# Side-chain replacements in a minibinder designed against a bacterial methylmalonyl-CoA epimerase

Target, bacterial methylmalonyl-CoA epimerase: MKIDHINFNVSNLNQSVEFYKKIFGLEEKESGTSNASGNKYKIIGHPEKFYLCLYENTDNVKQNGFNHFGINVDNFQEMIELLRKNKVKIHYGGVVDWPESKSAYIEGPDGEEIEITQFFGGKLN

Starting minibinder: PSRQLLRDFRDVAHFAYRIVNYGPEASPISPEQAIKALKKIIKDFKAAGGSEENIKYLEDLLRRLQ

Predicted complex (target, then binder):
């Protein structure tokens, strides 16, 4: 079991990406735009170690900072059974089937969103 | 569904969930924007053969916001 990723909002995407590349040597793995918000995003990181998912948010900067984090688990099916036995609600109507991995989204006791992943980084290279 | 469509699905579901459960200030989009986004993602997710359970969740959120 390991940390998969951290998702957070930043006010200036290019500035933040350049900071993490310069300081930590992270590589850009994906970029795009959320059609839900119009906000740009980039995924940066080290394959097999961790990813950061950065979304640009310039309009409501009070929402900037931590969004959610991902945990990669060794046995996804066993984790799903454990969640159900403990009556932990799986959000979004249940398991989300990504093209090469499965995810389950849950909420911690203080409202924090946690993504549980079947495969590290959803098999993003 | 494509990776982009699944990412849009998660984003819309998350934003709408936060509005319904924590109020409009807990989301980067307004309730009106969330309603519009939900209608679009439900249509697109159905067209792409998305999970019935995921779609039902979105439909419930839309009903709660309207």
């Amino acid at each position: 079991m390991k940390i998969d990723h951290i998702n957070f909002n930043v006010s200036n995407l290019n500035q933040s990406v350049e900071f993490y590349k310069k300081i930590f040597g992270l590589e850009e793995k994906e970029s795009g735009t959320s059609n839900a918000s119009g906000n740009k995003y980039k995924i940066i990181g080290h394959p097999e170690k961790f990813y950061l998912c950065l979304y640009e948010n310039t309009d409501n900067v009070k929402q900037n900072g931590f969004n959610h984090f991902g945990i990669n688990v060794d046995n996804f099916q066993e984790m799903i059974e454990l969640l159900r036995k403990n009556k932990v609600k799986i959000h979004y109507g249940g398991v989300v089937d990504w093209p090469e991995s499965k995810s389950a989204y849950i909420e911690g006791p203080d409202g924090e969103e946690i993504e549980i992943t079947q495969f590290f980084g959803g098999k993003l290279n | 569904p494509s990776r982009q469509l699944l990412r849009d699905f998660r984003d819309v579901a998350h934003f709408a969930y936060r509005i319904v459960n924590y109020g409009p200030e807990a989301s980067p989009i307004s309730p009106e924007q969330a309603i519009k986004a939900l209608k679009k993602i439900i249509k697109d997710f159905k067209a792409a053969g998305g999970s019935e359970e995921n779609i039902k969740y979105l439909e419930d959120l839309l009903r709660r916001l309207q």

All structures and effects described here were computed with a predictive model rather than measured, and real binding may differ.

## The binder's loop and the polar side of helix 1

Introduced into the starting design, the E25D replacement preserved predicted binding. Glu25, in the loop after the binder's first helix, had only grazed Asn60 and Gln63 of the target, and the shorter aspartate made no lasting contact. With the charge conserved and so little to lose, side-chain length seemed unimportant here. Glu25 was retained.

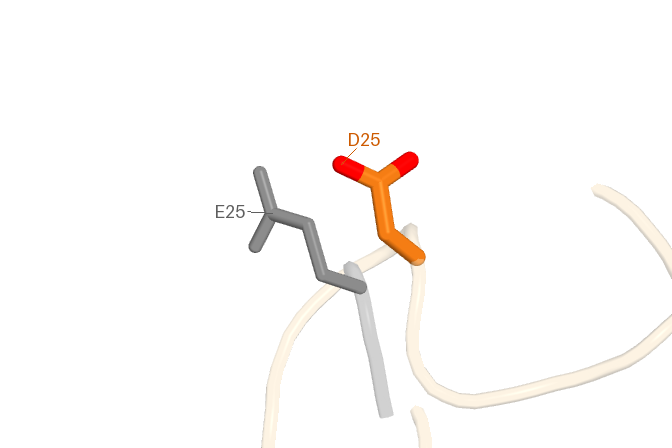
The E25D site, with no target residue near enough to draw; the close-ups show the old side chain in gray, the new in orange and any target residues in blue. Here and below, any dashes link polar atoms that lie close in one sampled model; the text counts only contacts that most of the models share.

Predicted binding by the Y22K mutant surpassed that of the starting design. Tyr22, late in binder helix 1, had formed a hydrogen bond with target Glu107, whereas lysine formed salt bridges with both Glu107 and Glu113. A flexible, positively charged side chain probably suited this acidic patch better than a neutral ring. Elsewhere, binder Arg10 gained a salt bridge with target Glu115 and binder Arg18 a hydrogen bond to target Asn67, while binder His14 lost its bond to target Tyr92. This mutant became the best design so far.

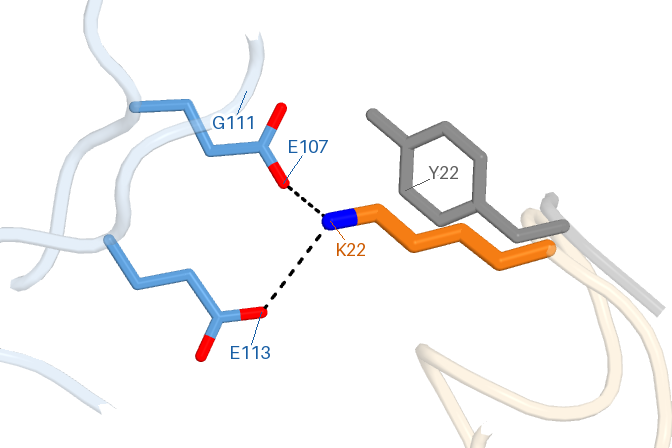
Y22K beside target residues Glu107, Gly111 and Glu113.

With H14D, modelled binding held steady against the best design so far. His14, midway along binder helix 1, had hydrogen-bonded to target Glu113. Aspartate bonded to target Asn67 instead and brought its negative charge close to that of Glu113. Binder Arg10 also changed partners, leaving target Tyr105 and Glu115 for Asn67 and His68. The new bonds may have offset the repulsion, and the replacement was not kept.

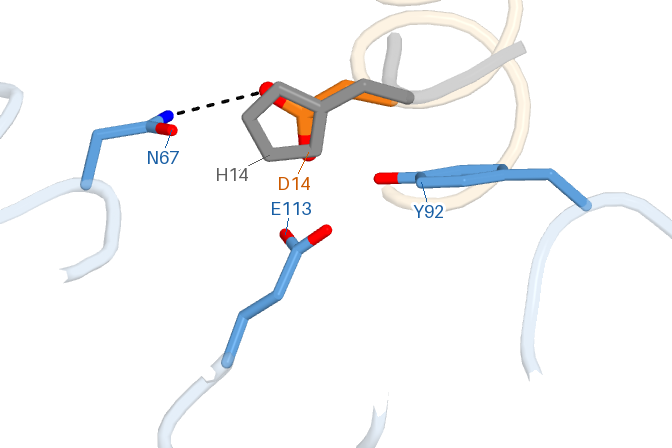
H14D with Asn67, Tyr92 and Glu113 of the target.

Carrying D8H, the binder was expected to attach less firmly than the best design so far. Asp8, in helix 1, had rested against target Asn35 and hydrogen-bonded to it. Histidine maintained both interactions, and also reached Ser34 and the backbone of Thr33 on the target, so the local contacts did not explain the decline. Farther along the helix, however, binder Arg10 and Arg18 lost their respective bonds to target Tyr105 and Asn67. Asp8 stayed.

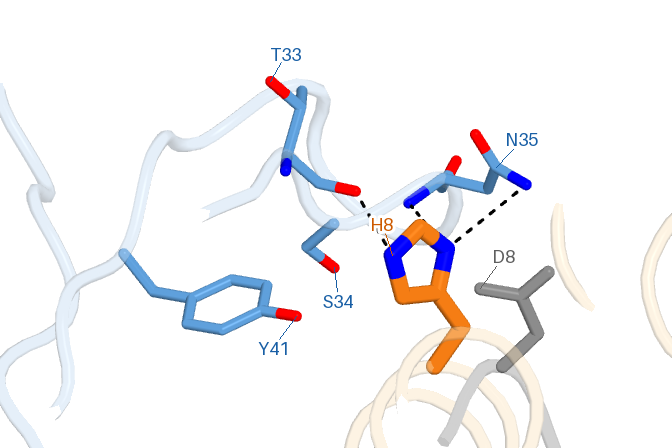
D8H among target residues Thr33, Ser34, Asn35 and Tyr41.

Built into the best design so far, R18Y loosened predicted binding. Arg18 of binder helix 1 had made a hydrogen bond with target Asn67 and a salt bridge with target Glu113, whereas tyrosine merely brushed Gly111. The salt bridges from binder Lys22 to target Glu107 and from binder Arg10 to target Glu115 also disappeared. Removing a positive charge from this acidic region was a plausible cause, and Arg18 was retained.

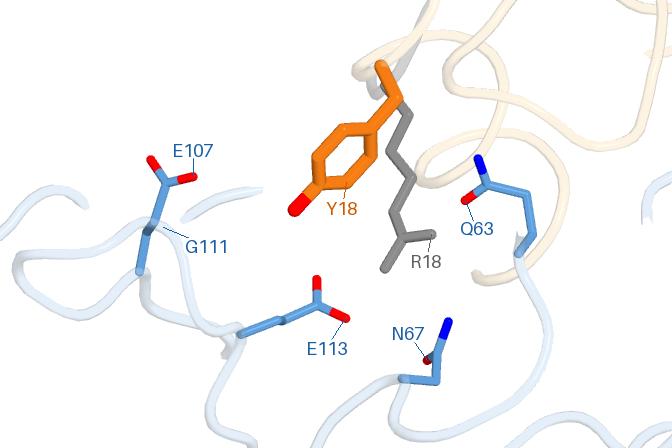
R18Y with target residues Gln63, Asn67, Glu107, Gly111 and Glu113.

Computed binding by the D8E mutant resembled that of the best design so far. Where the binder's aspartate had engaged target Asn35, the longer glutamate lay against both Asn35 and Ala36 and hydrogen-bonded to their backbone. Taken with the histidine result, this suggested that either acidic side chain suited this target loop, and that a wider reach brought no benefit in itself. The replacement was not adopted.

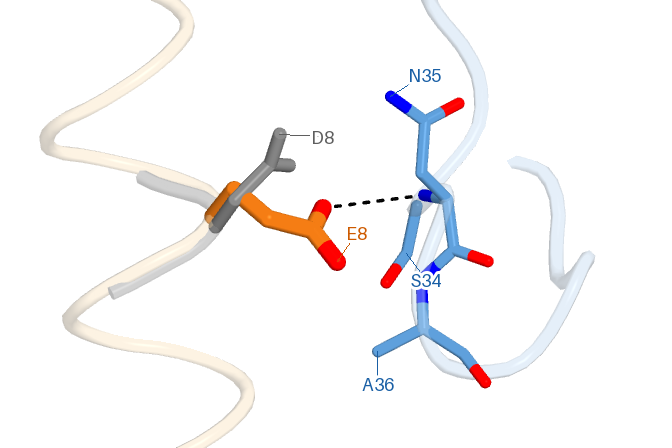
D8E next to Ser34, Asn35 and Ala36 of the target.

With H14R, predicted binding improved over the best design so far. The hydrogen bond from binder His14 to target Glu113 gave way to a salt bridge, and the arginine also hydrogen-bonded to target His68 and lay against His68, Tyr92 and Glu113. Its length and positive charge probably let it serve the acid and the neighbouring rings together. The gain came despite the loss of the salt bridge between binder Arg10 and target Glu115. Arg14 was carried forward alongside Lys22.

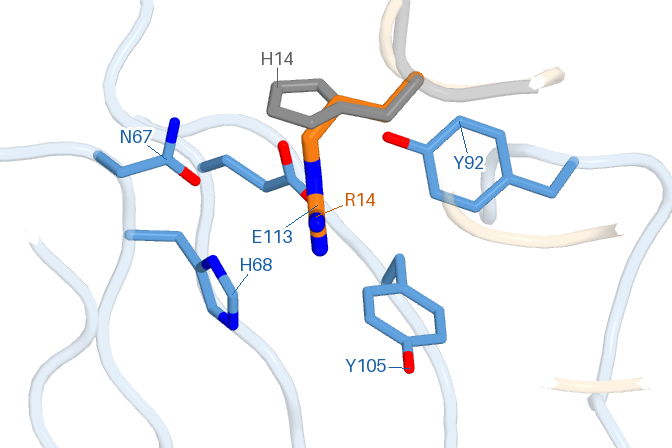
H14R surrounded by target residues Asn67, His68, Tyr92, Tyr105 and Glu113.

## Packing along helix 1 and the loop

Carrying A13I, the binder was predicted to attach far less firmly than the best design so far. Ala13, in helix 1, had sat against the ring of target Tyr92. With isoleucine, the model could not place the binder reliably, so no new contacts could be assigned. A bulky, branched side chain probably did not fit where a methyl group had allowed the helix to approach closely. Ala13 was retained.

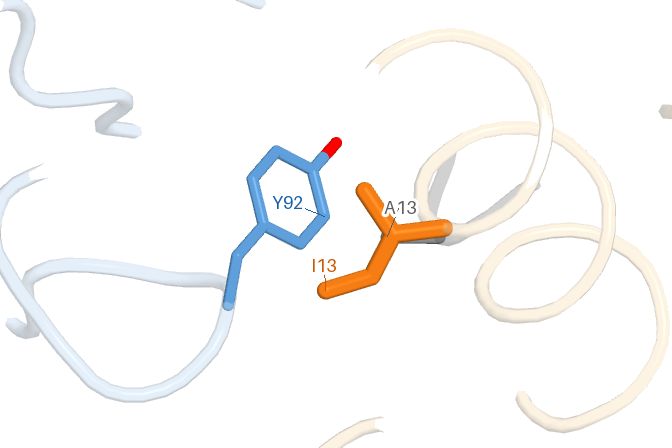
A13I and target Tyr92.

Added to the best design so far, P28I tightened modelled binding. Pro28, in the binder's loop, had made only glancing contact with target Asn39 and Asn57, while isoleucine settled against Asn57 and Gln63. Although these target residues are polar, their carbon atoms offer surface that a projecting nonpolar side chain can cover. Helix 1 may also have seated better, since binder Gln4 and Asp8 gained hydrogen bonds to the target backbone at Thr33 and Asn35, and binder Arg10 regained target Glu115. Ile28 was kept.

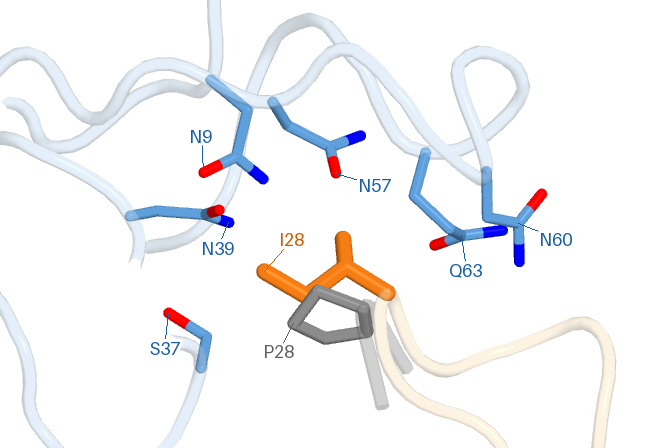
P28I with target residues Asn9, Ser37, Asn39, Asn57, Asn60 and Gln63.

Predicted binding by the R10V+F15Q mutant exceeded that of the best design so far. In binder helix 1, Arg10 had hydrogen-bonded to target Tyr55 and Tyr105 and paired with Glu115. Valine gave up these polar interactions and nestled against target Val96 and Tyr105. Binder Phe15 had lain on target Ala36 and Ser37, where glutamine found no stable partner. Meanwhile, binder Asp11 took up contact with target Tyr55. A compact nonpolar residue may have suited the site by Val96, but neither replacement was tested alone, so the credit could not be divided. Both were carried forward.

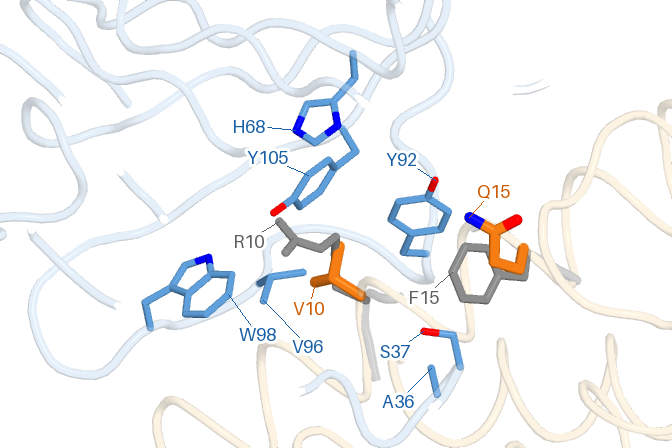
R10V+F15Q with target residues including Ala36, Ser37, Val96 and Tyr105.

With V10R+I28L, computed binding deteriorated sharply relative to the best design so far. The restored binder Arg10 recovered its bonds to target Tyr105 and Glu115 and touched Trp98, but lacked valine's contact with Val96. In the binder's loop, leucine kept target Gln63 while exchanging Asn57 for Asn9. Ala37 and Ile41 of binder helix 2 also came away from target Ala36. Either replacement could have been responsible, though a recovered salt bridge was evidently not enough to protect the pair. Neither was kept.

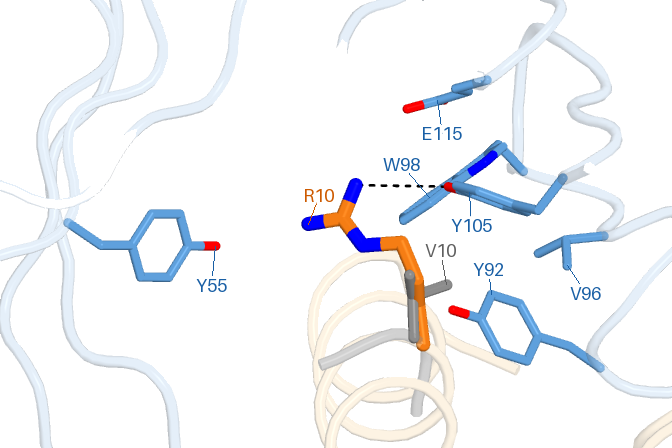
The V10R replacement with target residues including Val96, Trp98, Tyr105 and Glu115.

Carrying E25G, the binder was expected to hold the target less firmly than the best design so far. By this stage, the backbone of binder Glu25 hydrogen-bonded to target Asn60 and Gln63. Glycine kept only the bond to Gln63, and helix 2 again lost its contact with target Ala36. Since aspartate had been tolerated earlier, the cost may have come from glycine's flexibility unsettling the loop more than from any need for glutamate itself. Glu25 remained.

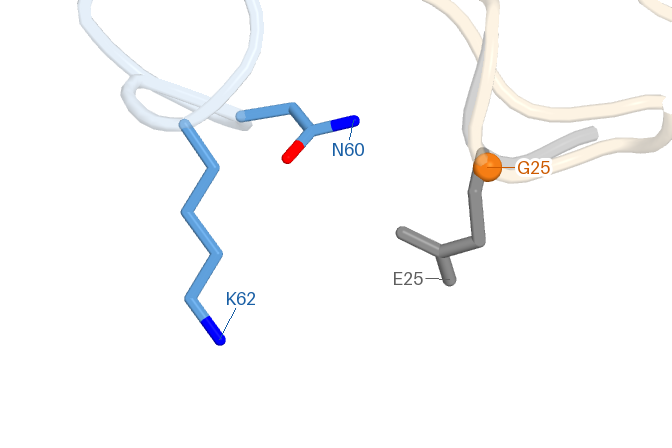
E25G near Asn60 and Lys62 of the target.

## Helix 3 and the charged residues of helix 1

Placed in the best design so far, Y57F weakened predicted binding. Tyr57 of binder helix 3 had lain over target Tyr92 and Gly93, and phenylalanine did the same. The missing hydroxyl had no hydrogen bond to the target, so the direct contacts offered no explanation. It may have helped indirectly to position helix 1, because binder Tyr17 lost its hold on target Glu107 and binder Leu6 left target Asp97. Tyr57 was retained.

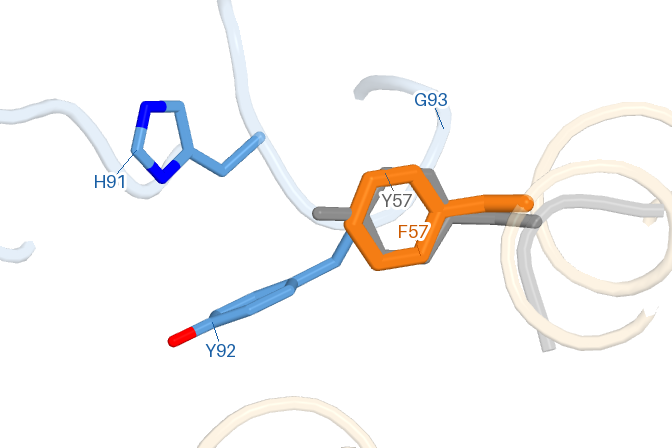
Y57F with target residues His91, Tyr92 and Gly93.

Modelled binding by the D11E mutant was comparable to that of the best design so far. Like Asp11 of binder helix 1, glutamate hydrogen-bonded to target Ser34 and Tyr55 and rested on the tyrosine. The carboxylate appeared able to reach these hydroxyl-bearing residues at either length, although binder Gln4 and Asp8 lost their bonds to the target backbone. Asp11 stayed in place.

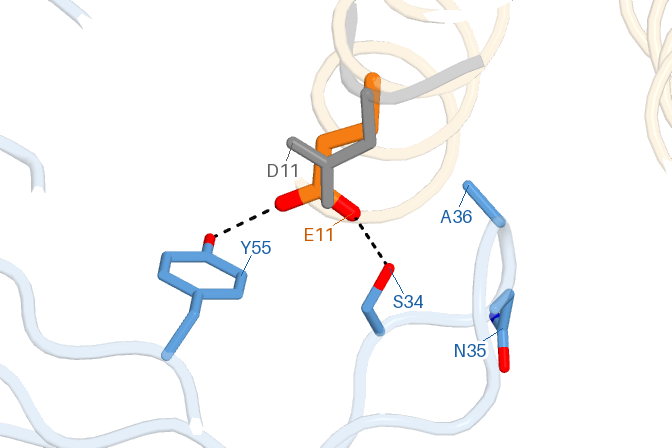
D11E with Ser34, Asn35, Ala36 and Tyr55 of the target.

With R7I+R18Y, predicted binding fell below that of the best design so far. Isoleucine preserved the packing of binder Arg7 against target Tyr41 and Trp98, but could supply neither its salt bridge to Glu30 nor its hydrogen bond to Tyr41. Binder Tyr18 this time hydrogen-bonded to target Asn67 and Glu113, though without arginine's charge pairing. Because R18Y alone had been unfavourable in an earlier design, the decline could not be assigned to R7I. Both arginines of helix 1 were retained.

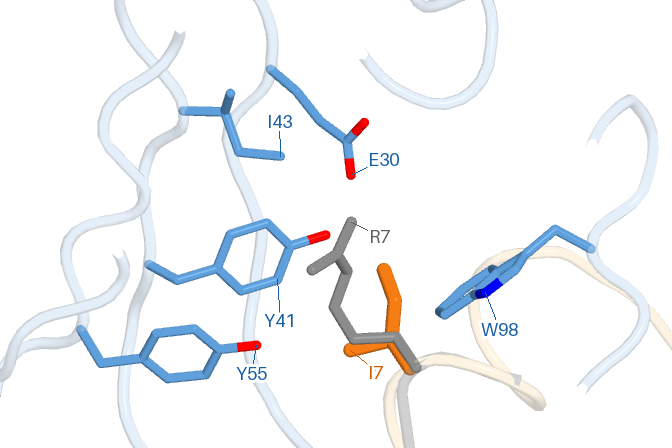
The R7I replacement with target residues Glu30, Tyr41, Ile43, Tyr55 and Trp98.

Carrying R14M, the binder was predicted to attach much less firmly than the best design so far. Methionine still touched target His68, but lacked the hydrogen bond that binder Arg14 had made to it and the salt bridge to target Glu113. Binder Lys22 picked up Glu113 without rescuing the mutant. Histidine, aspartate and arginine had all found polar partners from position 14, suggesting that a long nonpolar chain was a poor match for this site. Arg14 was kept.

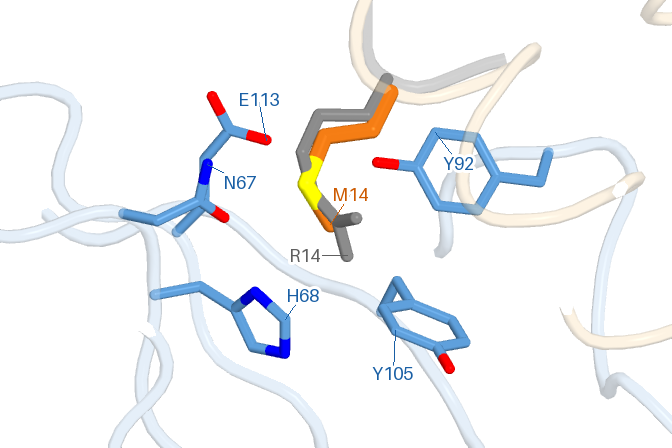
R14M among target residues Asn67, His68, Tyr92, Tyr105 and Glu113.

## The ends of helix 1 and the contacts of helix 3

Introduced together into the best design so far, L6Q+Y57I greatly loosened computed binding. Leu6, early in binder helix 1, had covered target Asp97, Trp98 and Pro99. Glutamine gained a hydrogen bond to the Asp97 backbone but no longer reached Pro99. In helix 3, isoleucine still touched target Tyr92 and Gly93, yet binder Tyr17 parted from target Glu107, as it had with Y57F. Poorer nonpolar packing at either site could have contributed, and the pair was discarded.

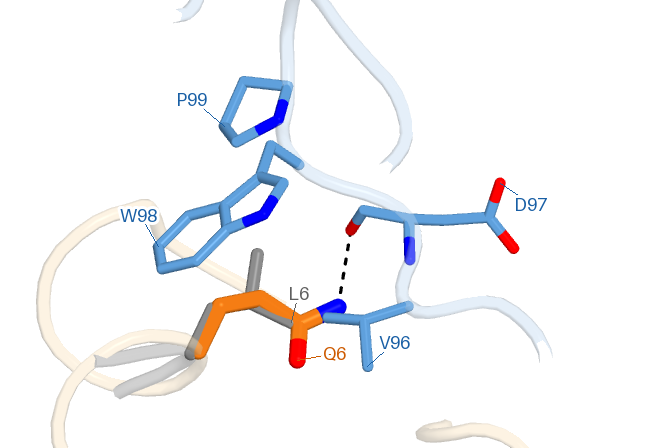
The L6Q replacement from L6Q+Y57I, with target residues Val96, Asp97, Trp98 and Pro99.

Predicted binding by the L6Q+N54L mutant trailed far behind that of the best design so far. Binder Gln6 again bonded to the backbone of target Asp97 and lost Pro99, this time also touching Val96. Asn54 of binder helix 3 had hydrogen-bonded to the backbone of target Tyr92, which leucine's side chain could not do, and it rested on Gly93 instead. The shared L6Q was a reasonable suspect in both declines, but it was never tested alone and each partner replacement could have carried its own cost. Neither change was adopted.

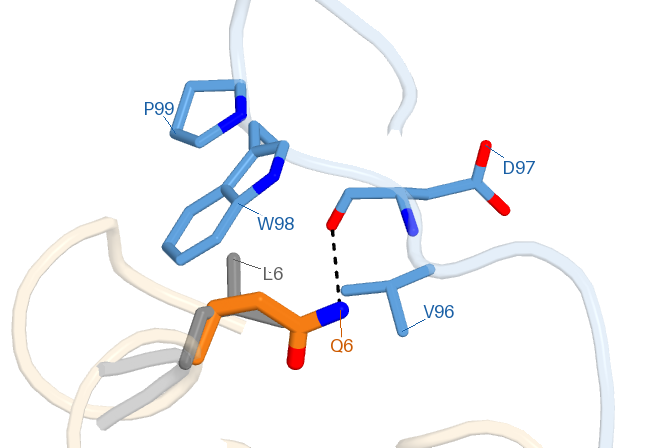
The L6Q replacement from L6Q+N54L, with target residues Val96, Asp97, Trp98 and Pro99.

With Y17L+K22R, modelled binding remained about level with the best design so far. Late in binder helix 1, leucine kept the contact of Tyr17 with target His91 but lost its packing and hydrogen bond with Glu107. Binder Arg22 only skimmed target Gly111, whereas lysine had bonded to that residue's backbone and paired with Glu107. The contacts did not explain why these losses cost so little, although the positive charge at position 22 was conserved. The pair was not carried forward.

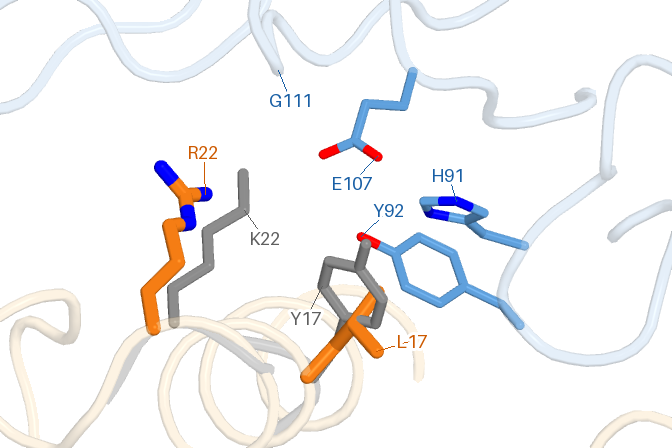
Y17L+K22R with target residues His91, Tyr92, Glu107 and Gly111.

## What the target asked of a binder

The best design overall carried R10V+H14R+F15Q+Y22K+P28I. Its predicted binding was far stronger than that of the starting design, and its interface was modelled with confidence.

Final minibinder: PSRQLLRDFVDVARQAYRIVNKGPEASIISPEQAIKALKKIIKDFKAAGGSEENIKYLEDLLRRLQ

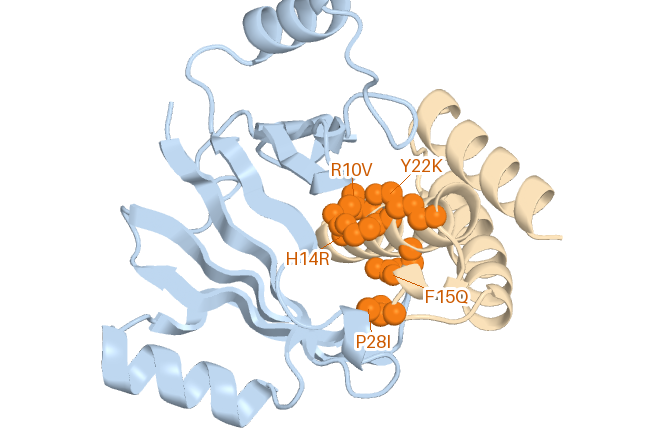
The final complex, with the target in pale blue, the binder in pale orange and the side chains that differ from the start as orange spheres.

Helix 1 carried most of the interface. The predictions favoured positive side chains at binder positions 14, 18 and 22, facing the target's acidic Glu107 and Glu113. The evidence was strongest for Arg14, while the particular contacts of Tyr17 and Lys22 appeared dispensable in one combination. Earlier in the helix, binder Arg7 paired with target Glu30, and either aspartate or glutamate served at positions 8 and 11, facing the target's Ser34 to Ala36 stretch and Tyr55.

For packing, the predictions favoured a small alanine at binder position 13 against target Tyr92, isoleucine at 28 against target Asn57 and Gln63, and tyrosine at 57 over target Tyr92 and Gly93. Support for binder Val10 by target Val96 and Tyr105, Gln15, Leu6 on target Trp98 and Pro99, and Asn54 at the target Tyr92 backbone came only from combined replacements.

The predictions argued most strongly against a bulky branched residue at binder position 13 and a nonpolar one at 14. They also disfavoured histidine at 8, tyrosine at 18, glycine at 25 and phenylalanine at 57, as well as both combinations that put glutamine at 6.